The target is a DUF433 domain-containing protein from Nostocales.

Target sequence: MSHPNLYTLVDAAKFILNEIAAHPDFIALEYYPDLTIGDAQTALSYLKDELEDNQQLSIVPETSANNK

Starting minibinder sequence: SIRREIIRLAEEIIRLSEEIAEVGDRAESAKQLLRDLMNAMRGLIREVRENSGISRRILRLTRHILRLIVEVLRRLLAFARRQRRRREAAQ

A model of the two together, with the target as the first chain:
Amino acid sequence: MSHPNLYTLVDAAKFILNEIAAHPDFIALEYYPDLTIGDAQTALSYLKDELEDNQQLSIVPETSANNK
Amino acid sequence: SIRREIIRLAEEIIRLSEEIAEVGDRAESAKQLLRDLMNAMRGLIREVRENSGISRRILRLTRHILRLIVEVLRRLLAFARRQRRRREAAQ
């Protein structure tokens, strides 16, 4: 069973917010959120990089292991 | 602490999502998106409470992302309230 990690939960929230911004009900409000959502996407990319670095530090490659 | 700040931000996102869902006549699909966001925030609160190994850099990035989401929702709520006032004035 996969455990939802922080990246997955924050990524899900960002995806949902993007869907909200594209929804006709919210577009009719004349709110244009593209700049703030773009900033969130950039921050998520940095979070993804930090999580991957954290995993690489936790998983020091050993030449005798068949790991990916 | 930064963890408590993250939890407060996630709770604010839940509260804002509830308010937006109740302003005017939101489509059911729009309400469902807001409910999905609330559920994701409830999961995030649980993860932050239960995972003591989250690095400080990851916590700071998470806090920054949540602050941006709060800003989006606050503006969305303000626009939804303005639309409701316009509709009431036109009636």
């Amino acid at each position: 069973m996969s455990h939802p990690n922080l990246y997955t939960l924050v990524d899900a929230a960002k995806f949902i917010l993007n869907e909200i911004a594209a929804h006709p009900d919210f577009i009719a409000l004349e709110y244009y959120p593209d700049l703030t959502i773009g900033d969130a996407q950039t921050a998520l990319s940095y979070l993804k990089d930090e999580l991957e670095d954290n995993q690489q530090l936790s998983i020091v490659p050993e030449t005798s292991a068949n790991n990916k | 602490s930064i963890r408590r700040e993250i939890i407060r931000l996630a709770e604010e996102i839940i509260r804002l999502s509830e308010e937006i869902a109740e302003v005017g006549d939101r489509a059911e699909s729009a309400k469902q998106l807001l409910r999905d966001l609330m559920n994701a925030m409830r999961g995030l609160i649980r993860e932050v409470r239960e995972n003591s190994g989250i690095s400080r850099r990851i916590l700071r990035l998470t806090r920054h992302i949540l602050r941006l989401i709060v800003e989006v929702l606050r503006r969305l709520l303000a626009f939804a309230r303005r639309q409701r006032r316009r509709r009431e004035a036109a009636q």

Binding was never measured, and every structure and outcome described here is a computational prediction.

The first mutant of the binder carries phenylalanine in place of Arg26 and valine in place of Ala40. Arg26, in a loop, forms a salt bridge with target Asp25, while Ala40, on helix 2, only grazes target Leu9. Computed binding goes up relative to the start, and this mutant becomes the current lead. The new ring lies against target Asp25, Phe26 and Leu29, and the valine meets target Leu9 and Ala13. Both mutations plausibly bury more nonpolar surface, although their contributions cannot be separated.

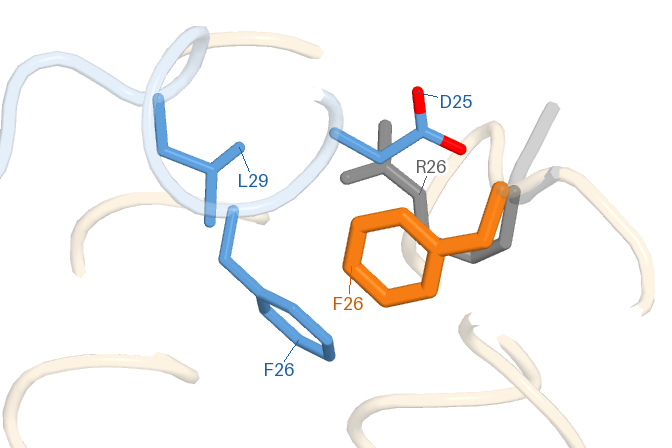
Phenylalanine in place of binder Arg26 beside target Asp25, Phe26 and Leu29, with the old side chain gray, the new one orange and target residues blue. Throughout, dashed lines are the polar contacts of just the one model drawn; a bond that most other predictions lack is treated as absent in the text.

The second mutant has alanine in place of Leu34 on helix 2 and valine in place of Gln83 on helix 3. The original residues rest on target Phe26 and Leu29, respectively. Computed binding goes down, and neither mutation is kept. The alanine has no stable contact with the target, and the valine scarcely reaches target Leu29. Shortening these side chains probably uncovers part of a hydrophobic patch.

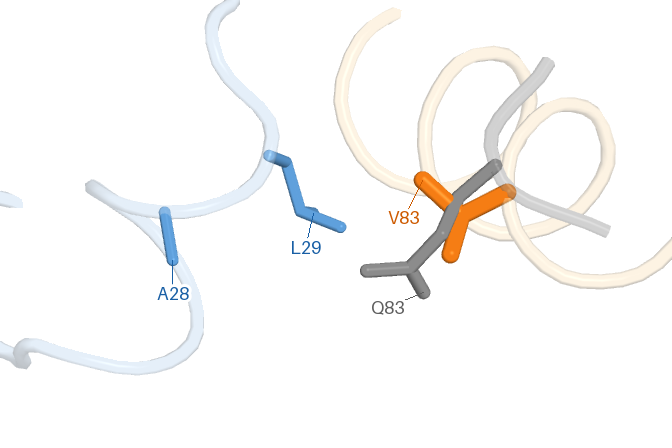
Valine in place of binder Gln83, with target Ala28 and Leu29.

Arginine in place of Asp25 is next paired with methionine in place of Arg82. The binder's Asp25, a loop residue, brushes the target's own Asp25, while Arg82 on helix 3 forms a hydrogen bond to the backbone of target Leu29 and a salt bridge with target Glu30. Computed binding is essentially unchanged, so the current lead stands. The new arginine remains peripheral, and the methionine makes no lasting contact. The lost polar interactions may be worth little because water competes for them.

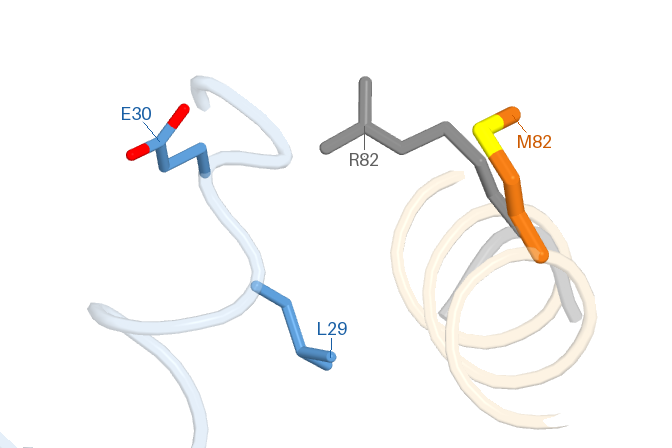
Methionine in place of binder Arg82, with target Leu29 and Glu30.

On helix 2, the fourth mutant puts leucine in place of Ala30, which touches target His23 and Phe26, and alanine in place of Arg46, which touches target His3. Computed binding holds level, and the pair is set aside. The leucine contacts target Ile20 and His23, with a backbone hydrogen bond to the latter, and the alanine still meets target His3. However, binder Phe26 loses contact with target Phe26 and Leu29, suggesting that packing is merely redistributed.

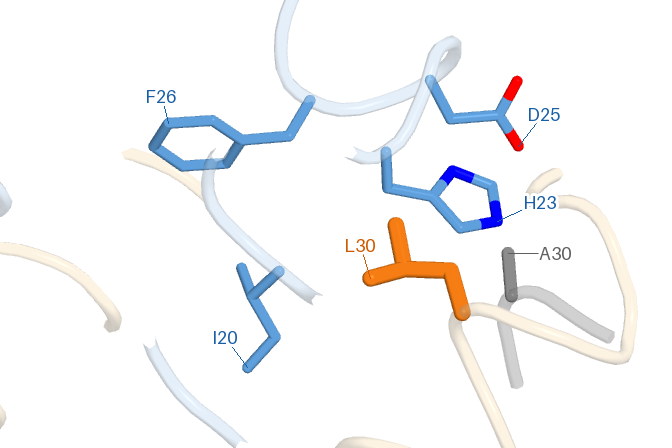
Leucine in place of binder Ala30, with target Ile20, His23, Asp25 and Phe26.

Helix 3 then receives isoleucine in place of Leu68 and alanine in place of Phe79. Leu68 lies against target Asp39 and Ala40, and Phe79 covers target Leu29, Glu30 and Tyr31. There is little change in computed binding, and the current lead is retained. The isoleucine adds target Thr36, while the alanine still reaches target Leu29 and Tyr31. Either the aromatic ring is dispensable or the isoleucine compensates for its removal.

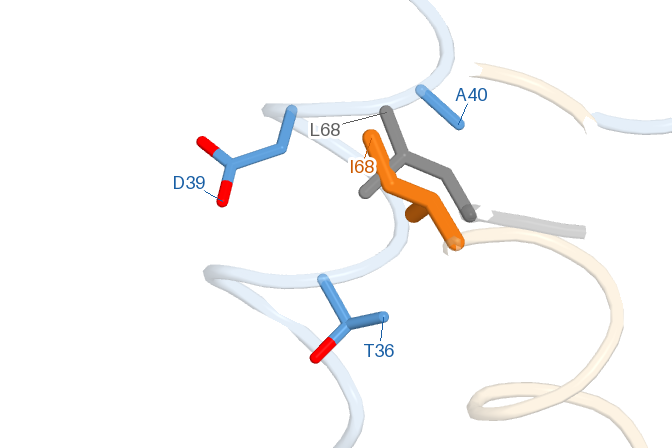
Isoleucine in place of binder Leu68, with target Thr36, Asp39 and Ala40.

Earlier in the same helix, the sixth mutant has threonine in place of Ile58 and asparagine in place of Thr62. Ile58 contacts target Leu47, Glu50 and Leu51, whereas Thr62 only skims target Leu6 and Leu47. Computed binding stays about the same, and neither mutation is adopted. Both new side chains settle against target Leu47 alone. This end of the interface appears to tolerate more polar residues.

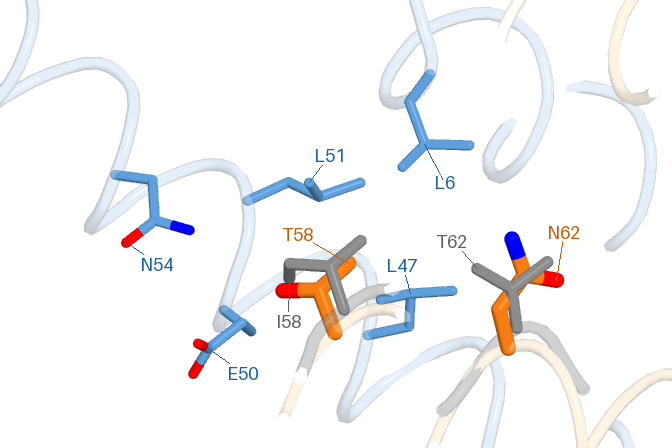
Threonine in place of binder Ile58 and asparagine in place of Thr62, with target Leu6, Leu47, Glu50, Leu51 and Asn54.

The seventh mutant combines proline in place of Ala27 with glutamate in place of Phe79. The loop backbone at Ala27 hydrogen-bonds to target Asp25, and Phe79 sits over target Leu29, Glu30 and Tyr31. Computed binding goes down sharply, and the mutant is discarded. No reliable arrangement of the complex emerges, so any explanation rests on chemistry alone. Proline restricts the loop and lacks an amide hydrogen to donate, while glutamate would bring a negative charge near target Glu30. Either or both could be responsible.

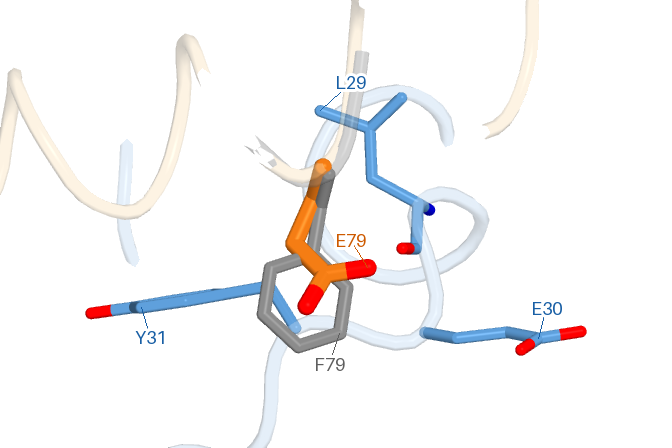
Glutamate in place of binder Phe79, with target Leu29, Glu30 and Tyr31.

Arginine in place of Glu71 and methionine in place of Leu76 follow, both on helix 3. Glu71 lies just within reach of target Thr36, and Leu76 contacts target Phe26 and Tyr31. Computed binding goes up, and both mutations enter the current lead. The new residues keep the same partners, so their own contacts do not explain the gain. Among several shifts elsewhere, binder Arg75 acquires a hydrogen bond to the backbone of target Tyr31, which may reflect a subtle reseating of the helix.

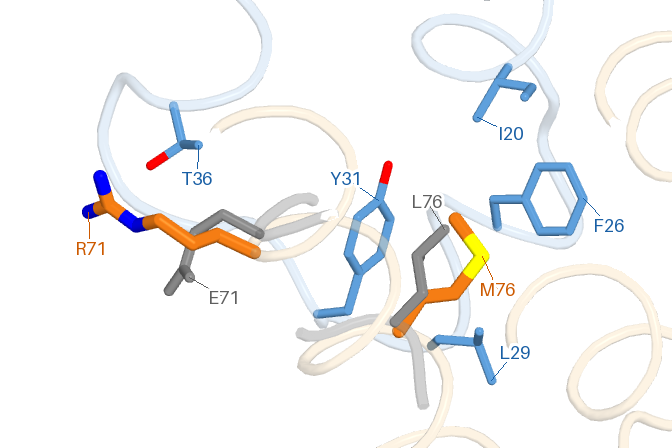
Methionine in place of binder Leu76 and arginine in place of Glu71, with target Ile20, Phe26, Leu29, Tyr31 and Thr36.

The ninth mutant puts alanine in place of both Ile65 and Val72, in the middle of helix 3. Ile65 faces target Ala43, Leu44 and Leu47, and Val72 faces target Thr36 and Ile37. Computed binding goes up, making this the current lead. Ala65 retains target Ala43 and Leu44, while Ala72 keeps both partners and adds a backbone hydrogen bond to target Tyr31. Smaller side chains may let the binder helix sit more snugly against the target, and alanine also favors helical structure.

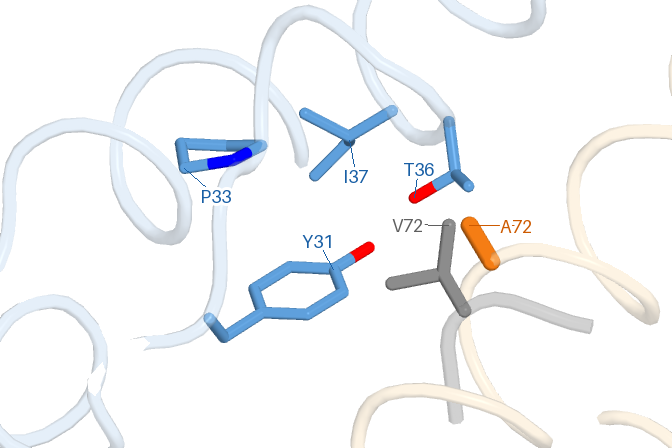
Alanine in place of binder Val72, with target Tyr31, Pro33, Thr36 and Ile37.

Two altered positions are revisited with glycine in place of Val40 and methionine in place of Ala72. Val40 touches target Leu9 and Ala13, and Ala72 engages target Tyr31, Thr36 and Ile37. Computed binding hardly moves, so valine and alanine stay. The glycine is left with a faint contact to target Leu9, while the methionine loses the hydrogen bond but extends to target Leu17. Gains and losses may cancel, and position 72 evidently need not be small.

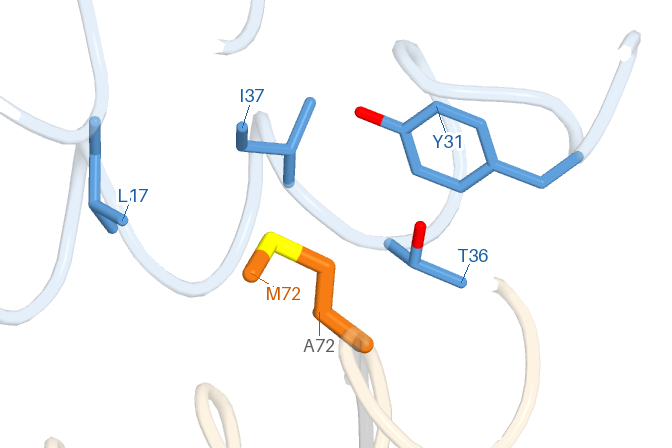
Methionine in place of binder Ala72, with target Leu17, Tyr31, Thr36 and Ile37.

The eleventh mutant has glutamate in place of Arg46 and tyrosine in place of Glu47, on helix 2. Arg46 touches target His3, while Glu47 contacts target Asn5, Leu6 and Leu9 and hydrogen-bonds to the backbone of that Leu6. With computed binding about level, the current lead is unchanged. The new glutamate has no persistent partner, and the tyrosine preserves the packing without the hydrogen bond. The target's amino-terminal segment seems undemanding about its neighbors.

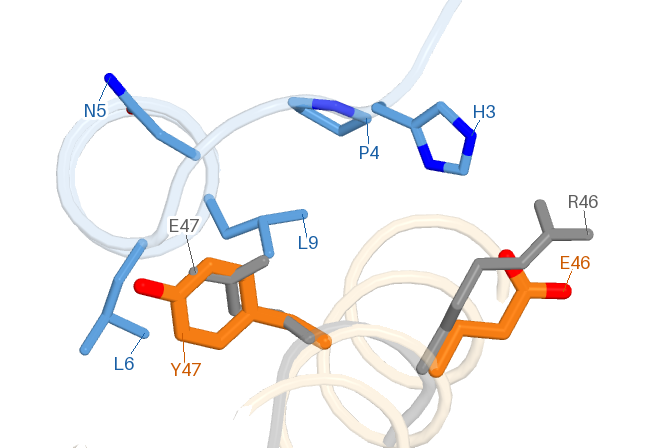
Tyrosine in place of binder Glu47 and glutamate in place of Arg46, with target His3, Pro4, Asn5, Leu6 and Leu9.

Next come leucine in place of Ile54, a loop residue touching target Leu6, and tyrosine in place of Leu61, which meets target Leu47 and Glu50 from helix 3. Computed binding remains much as before, and neither is carried forward. Both retain those contacts, and the tyrosine adds target Tyr46 and a hydrogen bond to target Glu50. Nearby binder Arg57 and Ile58 lose some packing, which may offset these additions.

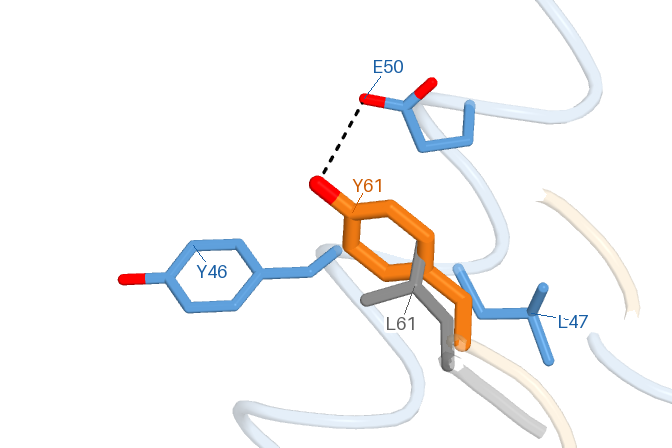
Tyrosine in place of binder Leu61, with target Tyr46, Leu47 and Glu50.

The thirteenth mutant carries leucine in place of Ala65 and isoleucine in place of Met76. Ala65 lies against target Ala43 and Leu44, and Met76 against target Phe26 and Tyr31. Computed binding goes down, leaving the current lead in place. The leucine adds target Ala40 and the isoleucine keeps both aromatic partners, but binder Arg82 and Arg86 lose their salt bridges to target Glu30. Renewed bulk at position 65 may displace the helix, although this pair alone cannot assign the loss.

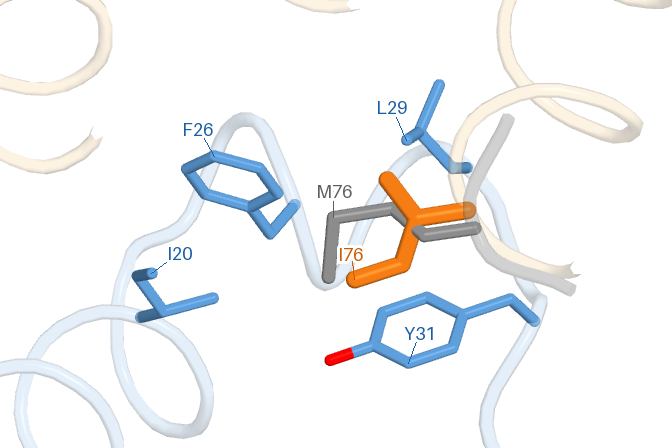
Isoleucine in place of binder Met76, with target Ile20, Phe26, Leu29 and Tyr31.

Isoleucine in place of Met76 is then combined with glutamate in place of Arg75. Met76 contacts target Phe26 and Tyr31, and Arg75 leans on target Tyr31 and Thr36. Computed binding goes up, and both mutations join the current lead. The isoleucine retains the aromatic contacts, the glutamate touches only target Thr36, and binder Leu37 regains target Ile16. These contacts offer no clear explanation. Because this mutant and the previous one share Ile76, the gap between them points to Glu75 helping, Leu65 hurting, or both.

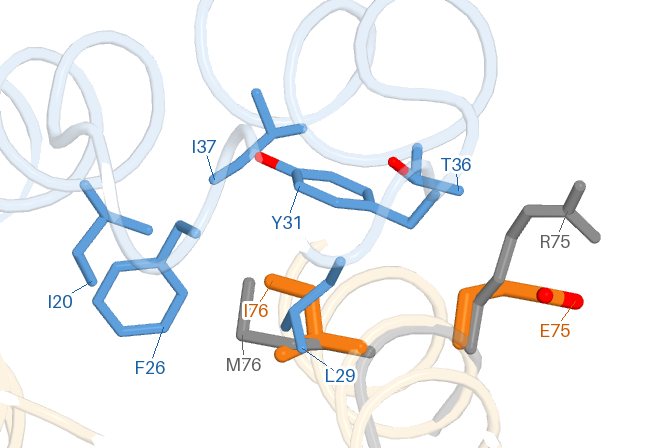
Isoleucine in place of binder Met76 and glutamate in place of Arg75, with target Ile20, Phe26, Leu29, Tyr31, Thr36 and Ile37.

The fifteenth mutant has alanine in place of Arg57 and threonine in place of Arg82. These arginines, toward opposite ends of helix 3, form salt bridges with target Glu50 and Glu30, respectively, and Arg82 also bonds to the backbone of target Leu29. Computed binding shows no clear change, and the current lead keeps its arginines. Neither replacement holds a contact with the target, suggesting that these outlying charge pairs contribute little.

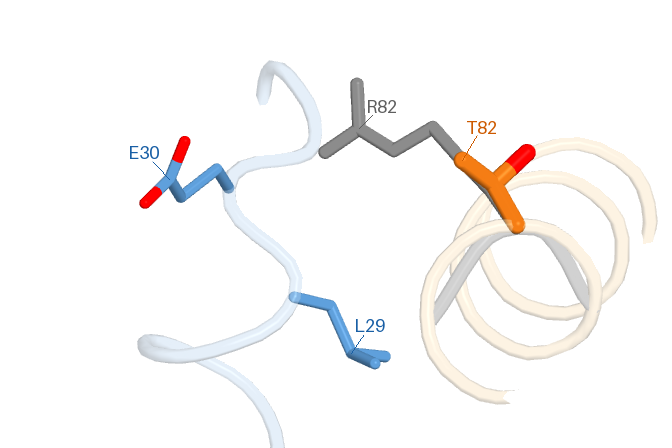
Threonine in place of binder Arg82, with target Leu29 and Glu30.

Another mutant pairs methionine in place of Ile76 with glycine in place of Phe79. Ile76 touches target Phe26 and Tyr31, while Phe79 spans target Leu29 through Tyr32. Computed binding is about the same, and the mutations are not retained. The methionine additionally reaches target Ile20, whereas the glycine only brushes target Leu29. As with alanine earlier, the ring at position 79 appears expendable, though the accompanying mutation may again compensate.

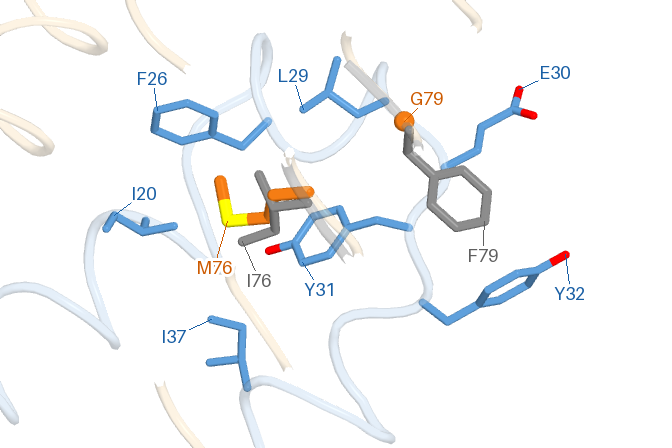
Methionine in place of binder Ile76 and glycine in place of Phe79, with target Ile20, Phe26, Leu29, Glu30, Tyr31, Tyr32 and Ile37.

The best design overall is the fourteenth mutant, which differs from the start by Phe26, Val40, Ala65, Arg71, Ala72, Glu75 and Ile76. Its computed binding is far above that of the starting design, and its interface is predicted with confidence.

Final minibinder sequence: SIRREIIRLAEEIIRLSEEIAEVGDFAESAKQLLRDLMNVMRGLIREVRENSGISRRILRLTRHALRLIVRALREILAFARRQRRRREAAQ

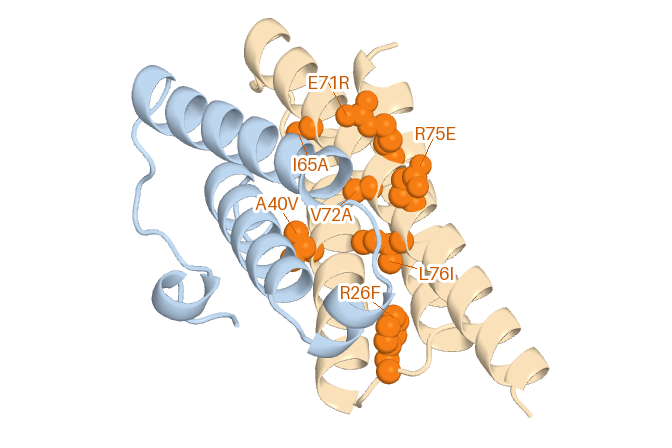
The whole final complex, with the target pale blue, the binder pale orange and side chains that differ from the start as orange spheres.

For this target, the predictions favor nonpolar cover over the patch formed by its Phe26, Leu29 and Tyr31. The binder supplies this with an aromatic ring at position 26, leucine at 34, and isoleucine or methionine at 76. Binder Leu33, Leu37 and Val40 extend the hydrophobic face along target Ile20, Ile16, Ala13 and Leu9, while binder Leu61, Leu68 and Ile69 line the target helix bearing Ala40, Leu44 and Leu47. Against that helix, alanine is favored at binder position 65, whereas 72 accepts alanine or methionine. Binder Arg71 and Glu75 accompany predicted gains for unclear reasons, and the salt bridges to target Glu30 and Glu50 appear optional.

The predictions disfavor shortening binder Leu34 and Gln83 together, restoring bulk at position 65, and combining proline at 27 with glutamate at 79. Since every mutant carries two mutations, each preference at a single position remains an inference.